Client: The target is a VTC domain-containing protein: MNEKGRHEHKIYVNTSDFMQLSAKLKYIAKPDENVLEDGGYKIRSLYFDNYTDKAVVEKLSGQSKREKFRLRYYNDDTSFIRLERKSKANRLCYKESAVITAEQCESLLLGNYDCLKLPDSPLLMELYTKIRYQNLRPKNIVDYRREAYTYHAGNVRITFDSNIRTSNSVVGFLNPALTTIPAANAIIMEIKYDGFLPDIIRDILQIGSRNQTEFSKYVVARLV

The starting minibinder is: GETAAEMLERLLRARARRIARAQGDESPANFQRLLAALRRRAARRAKVLLTIFDDVLDDSSDDDGGDNGPFGPFLDFMRRFIAAN

Folding the sequences together gives this model.
Amino acid sequence: MNEKGRHEHKIYVNTSDFMQLSAKLKYIAKPDENVLEDGGYKIRSLYFDNYTDKAVVEKLSGQSKREKFRLRYYNDDTSFIRLERKSKANRLCYKESAVITAEQCESLLLGNYDCLKLPDSPLLMELYTKIRYQNLRPKNIVDYRREAYTYHAGNVRITFDSNIRTSNSVVGFLNPALTTIPAANAIIMEIKYDGFLPDIIRDILQIGSRNQTEFSKYVVARLV
Amino acid sequence: GETAAEMLERLLRARARRIARAQGDESPANFQRLLAALRRRAARRAKVLLTIFDDVLDDSSDDDGGDNGPFGPFLDFMRRFIAAN
């Protein structure tokens, strides 16, 4: 465990548990400062992938490094879009990000990649080179709603990611009216804290009594 | 307990037997054909779910260094299942 104080738990919760937990958290915690009037916010992500089996080959070859690129923005606000690269090397996860304009993003989605060829923007330039030389392409969109709560003691942050939807039509990434379909009705709770988790939070969330068996059963049932 | 891999295999086999019985052909050859088809369908569904859950589960804090915690082994199982089918 990293003693620098950043602990994280991710737990599947069903709808009934989500309703009970969010109701309890509203009494003892604060909504995150960036939520909308309804206490949550929308996240839209566009995932990039190669059209080859490169991810499978990298895993089978024993490579310890894997990279994912995505575009992300919040609450239909296309004035602030982040390009993110998450990578894993030797059990370490690294994240780099850069801002991309809506104009650059629209050009990219229409197949015009020259707007990314910016030597002074290393991550955009890297995306350009991987699109051109490694056949990296936008693949799908994932939307979900996030509700977030904070608690002062322990610097606790609790999020619920719900209403997970998807679209394979990437051209409409910047369109708030894009038609999406439900992809999963799972709700993922994340608990992040420094050093310690206050007993009142631990008791309300019932972390010790929750397990991955319910999530595994949920997923397996959807595959059959 | 039963692992996710064991549960999936058990349920796929049960469904293949139900289909074979409904077809009136419970031969081993038909069972294996049905099971292979069901595994391919499950792998296609797993690819969709994996993309979604990788995005959601990888969207943790802004801090360096992260892990999906208890979901990691299950996601690895899903990746192996997809590759095999």

Consultant: All structures and changes in binding discussed here are computed predictions, unconfirmed by measurement.

Client: What does A4P/D54E/D55A do to the starting binder?

Consultant: Predicted affinity increases greatly, and this candidate becomes the baseline. In helix 1, P4 rests against target S216, which alanine only grazed. In helix 2, E54 loses aspartate's salt bridge to target K68, while A55 stays against target Y47 and adds a hydrogen bond to it through its backbone. Removing a charge beside that ring may help, but no single edit can take the credit.

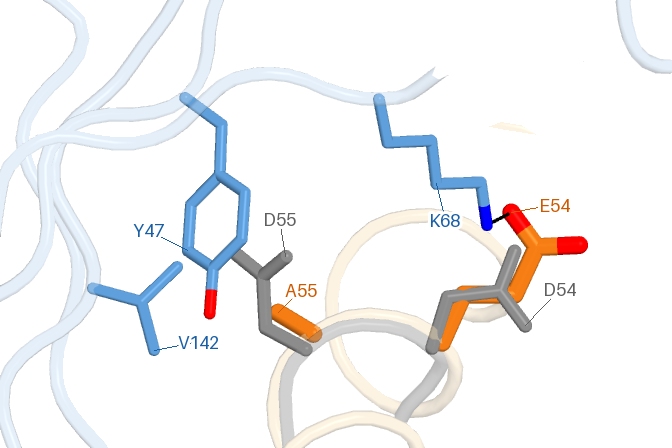
D55A and D54E near target Y47, K68 and V142, with old side chains gray, new ones orange and target residues blue. Only one of the repeated predictions is pictured each time, with dashes for its possible hydrogen bonds; some don't hold up in repeat predictions, and the text doesn't count them.

Client: What about A42F/D59E/D63I on that baseline?

Consultant: This is predicted to destabilize the complex severely, so the baseline stays. In helix 2, D59 forms salt bridges with target R70 and R72 and a hydrogen bond with Y144; the longer E59 keeps none of them. Binder F42 reaches target V224 as well as L223, and loop residue I63 trades a salt bridge to target K86 for contacts with H9 and I207. The binder shifts. Losing the arginine pairing is a plausible cause, though the edits are not separated.

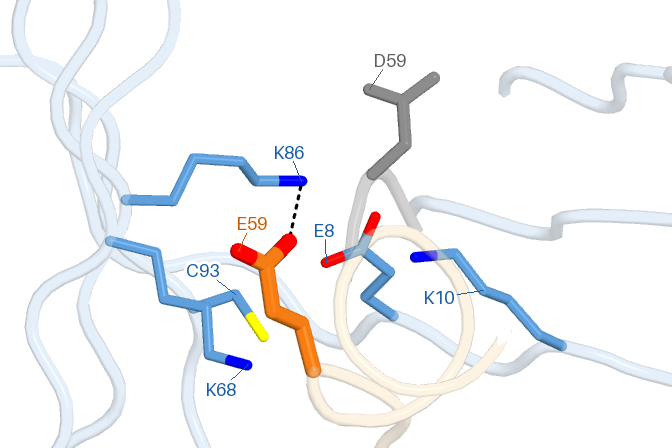
D59E, with the old binder laid onto the new pose, near target E8, K10, K68 and K86.

Client: And F74T, in helix 3?

Consultant: Predicted affinity increases, and the edit is carried forward. Threonine touches the same target residues as phenylalanine: F215, S216 and V219. Binder F77 now also meets target V220 and L223, suggesting that the smaller side chain lets helix 3 settle better against the target's helix.

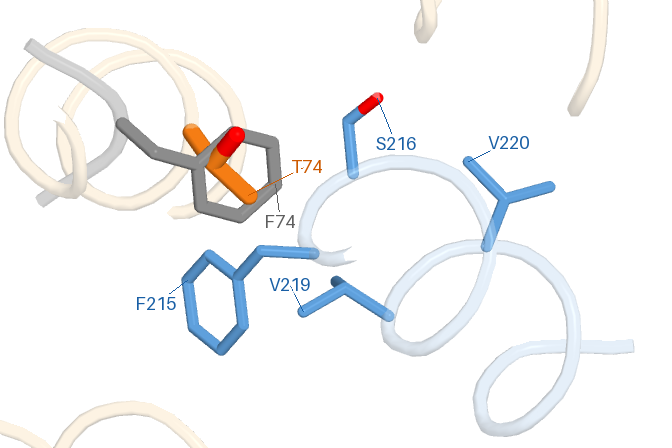
F74T beside target F215, S216, V219 and V220.

Client: How does L50I fare in helix 2?

Consultant: Predicted affinity is essentially unchanged, and the baseline keeps leucine. L50 only brushes the target's V56, and isoleucine makes no lasting contact, so there seems little to gain or lose by moving the side chain's branch.

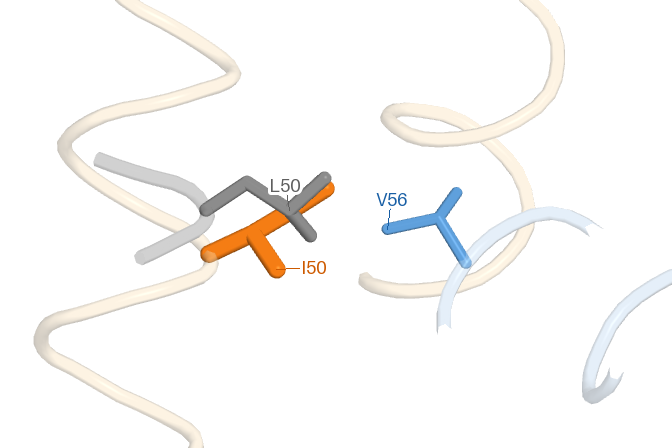
L50I near the target's V56.

Client: What happens with I52V, in the same helix?

Consultant: It is predicted to stabilize the complex and joins the baseline. Isoleucine lies against target T166 and A183, whereas valine lies against I164 and A183. Binder V56 also gains contact with target D161. Trimming a carbon may let this stretch fit more closely against the target's strands.

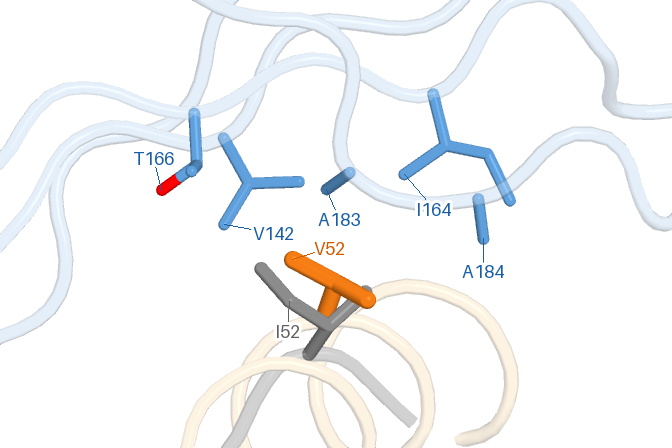
I52V among target I164, T166 and A183.

Client: What does R79W do in helix 3?

Consultant: It leaves predicted affinity about level and is not kept. R79 touches target K59 and L60, placing its positive charge near the lysine's. Tryptophan removes that charge and contacts target V56 and K59. The contacts do not explain why the apparent relief brings no gain.

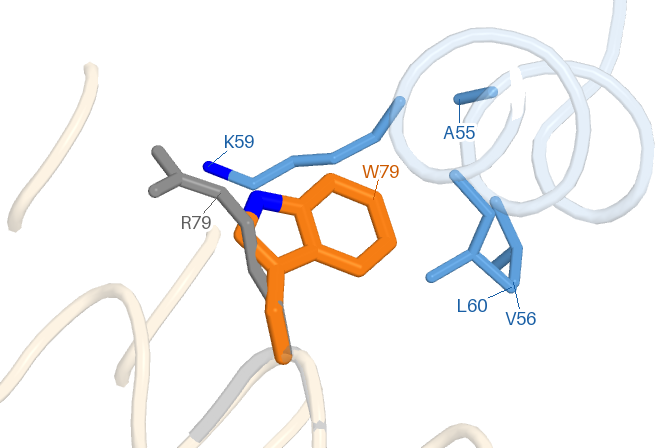
R79W beside target V56, K59 and L60.

Client: And D59Y on its own?

Consultant: Predicted affinity decreases, so aspartate stays. The binder loses this position's salt bridges to target R70 and R72 and hydrogen bonds to Y47 and Y144. It shifts, with Y59 lying along target K68, K86, S87 and K88 and hydrogen bonding to the backbone of R66. A bulky neutral ring apparently cannot replace a compact carboxylate at the arginines.

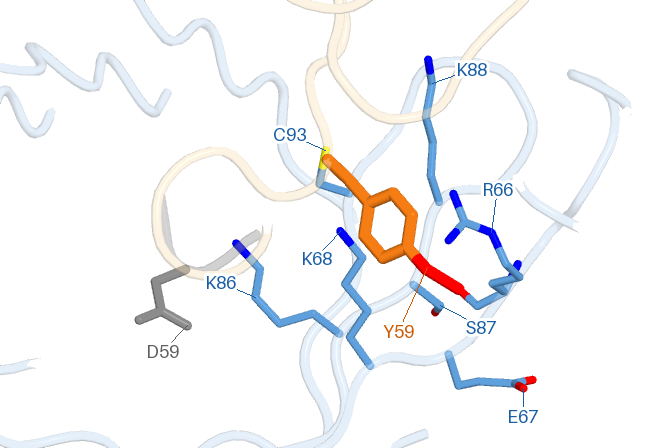
D59Y, with the old binder laid onto the new pose, near target R66, K68, K86, S87 and K88.

Client: How about L49F/S61H/R79I?

Consultant: Predicted affinity decreases sharply, and the candidate is set aside. In the baseline, L49 in helix 2 leans on target R222, loop residue S61 hydrogen bonds with target K10 and E190, and R79 meets target K59 and L60. The edited binder cannot be placed reliably, so there are no new contacts to explain the loss or single out an edit.

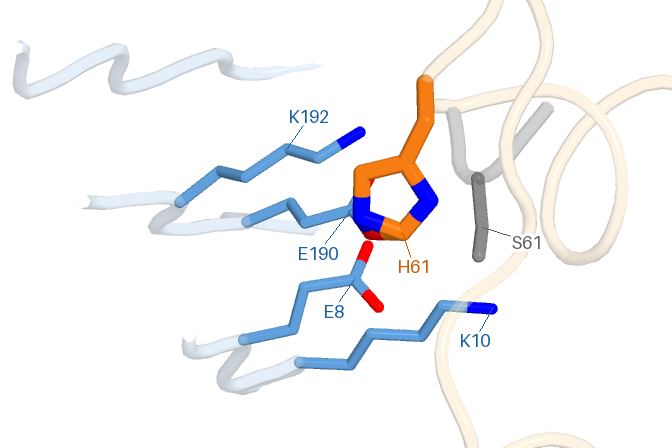
S61H with target E8, K10, E190 and K192.

Client: What follows from S60W, at the end of helix 2?

Consultant: The edit is predicted to destabilize the complex, so serine remains. S60 sits against target K10 and E190, while tryptophan merely skims target C93. Binder F53, V56 and D58 lose contacts too, which suggests that the ring is too large for this spot and disturbs its neighbours.

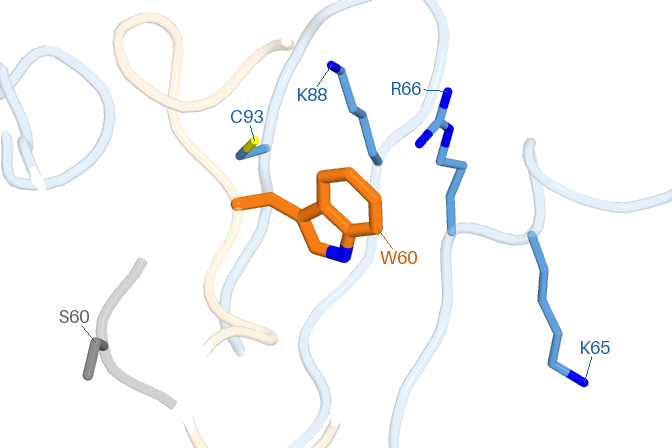
S60W, with the old binder laid onto the new pose, near target K65, R66, K88 and C93.

Client: And V56K in the binder's helix 2?

Consultant: There is a large decrease in predicted affinity, and valine stays. It nestles among target Y144, D161, I164 and I188. Lysine forms a salt bridge with D161, but leaves both isoleucines and approaches the target's positive R146, and the binder moves. The new ion pair probably cannot repay the lost hydrophobic packing and nearby repulsion.

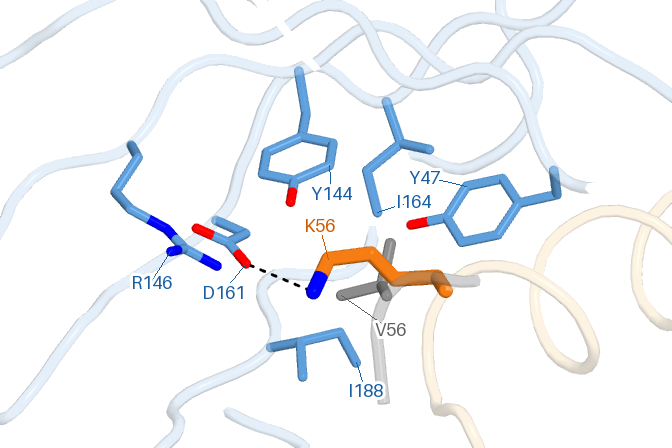
V56K among target Y144, R146, D161, I164 and I188.

Client: What is the result of L49E/D59L/P70H?

Consultant: Together they are predicted to destabilize the complex, and none is kept. Binder E49 gains a salt bridge to target R222, and loop residue H70 reaches target I11, R210 and N211, where proline made only glancing contacts elsewhere. But L59 abandons the target's arginines and tyrosines, and the binder is repositioned. That echoes the other replacements of D59, without isolating the cause.

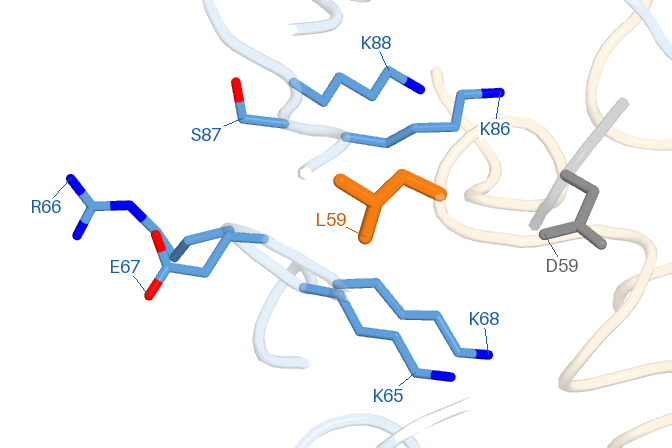
D59L, with the old binder laid onto the new pose, near target R66, K68, K86 and K88.

Client: How does V52A compare with the baseline?

Consultant: Predicted affinity holds about steady, and valine is retained. Alanine loosens the contacts with target I164 and A183, while binder V48 picks up target A183 and binder L49 picks up target V219. Those neighbours may compensate for the shorter side chain.

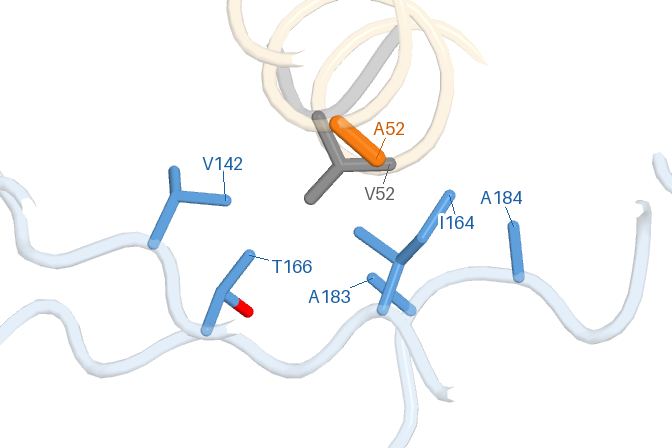
V52A beside target I164, A183 and A184.

Client: And N68W, in the loop before helix 3?

Consultant: No real change in stability is predicted, so the baseline stands. Asparagine only grazes target K10, and tryptophan only grazes target K68. The large ring appears to find no surface to settle on.

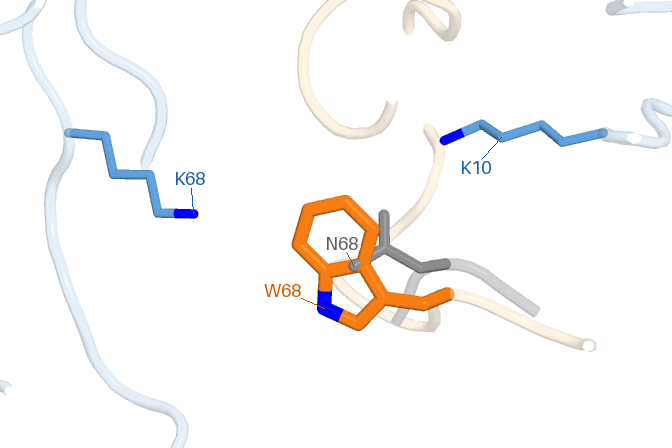
N68W near target K10 and K68.

Client: What about S60D?

Consultant: Predicted affinity is much the same, and the edit is not adopted. Serine's packing against target K10 and E190 gives way to a negative charge near E190, while binder S61 gains a backbone hydrogen bond to target K95. These effects may offset each other. Taken with S60W, this suggests that bulk matters more here than charge.

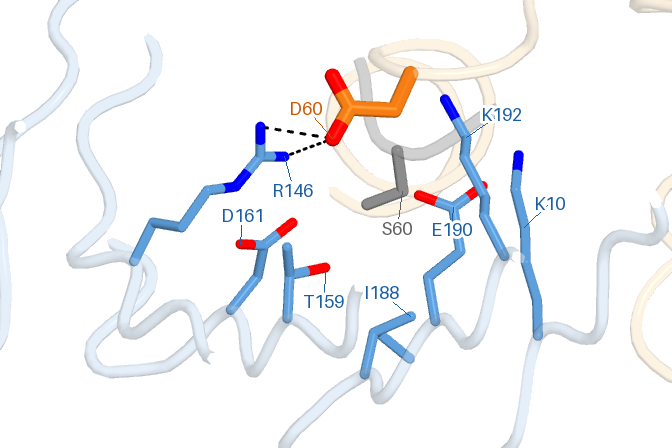
S60D near target K10, E190 and K192.

Client: What does G1S/V48L/S61D give?

Consultant: It is predicted to leave the complex about as stable, so the baseline is unchanged. Binder position 1 has no persistent target contact either way. In helix 2, L48 meets target T166 and A183, whereas valine just brushed A183. Binder D61 exchanges hydrogen bonds with target K10 and E190 for a salt bridge to K192. The edits may each matter little, or may cancel.

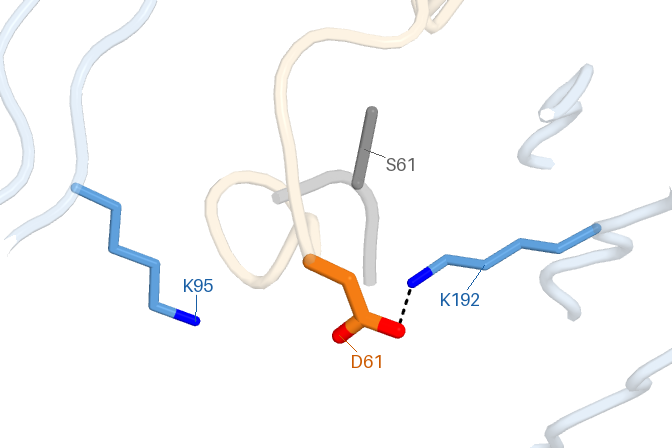
S61D, with the old binder laid onto the new pose, near target K95 and K192.

Client: Which candidate is best overall?

Consultant: The one carrying A4P/I52V/D54E/D55A/F74T, whose predicted affinity is far above the start's: GETPAEMLERLLRARARRIARAQGDESPANFQRLLAALRRRAARRAKVLLTVFEAVLDDSSDDDGGDNGPFGPTLDFMRRFIAAN

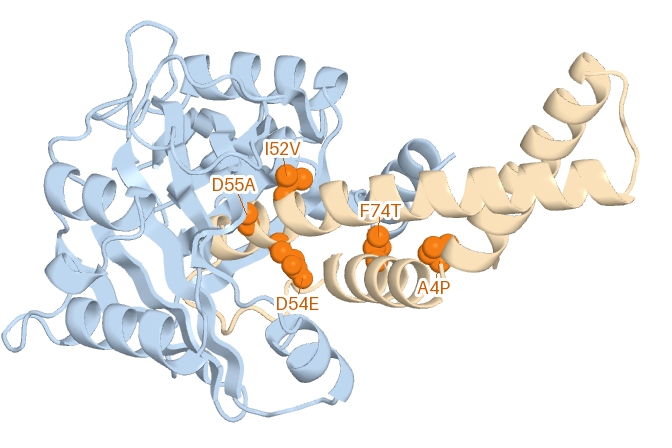
The whole final complex, with the target pale blue, the binder pale orange and side chains that differ from the start as orange spheres.

Client: So what does this target want from a binder?

Consultant: The predictions favor a short acid beside a compact hydrophobic patch on helix 2. Binder D59 engages target R70, R72, Y47 and Y144, and every candidate replacing it fares worse, even the one with glutamate. Binder V56 fits against target Y144, I164 and I188, where lysine is strongly disfavored.

Small side chains are favored nearby: valine or alanine at binder position 52, and serine or aspartate over tryptophan at 60. In helix 3, threonine is preferred to phenylalanine at 74. P4, E54 and A55 are supported only as a set.

The modelled interface also rests on binder F53 and F71 around target I188 and F215, and on binder M7, L8, L11, L12, F77 and M78 along target V219, V220, L223 and V224, though no edit tests those positions. Extra bulk at binder positions 68 and 79 brings no predicted gain. Above all, the predictions favor preserving the D59 network and V56 packing over adding a salt bridge at their expense.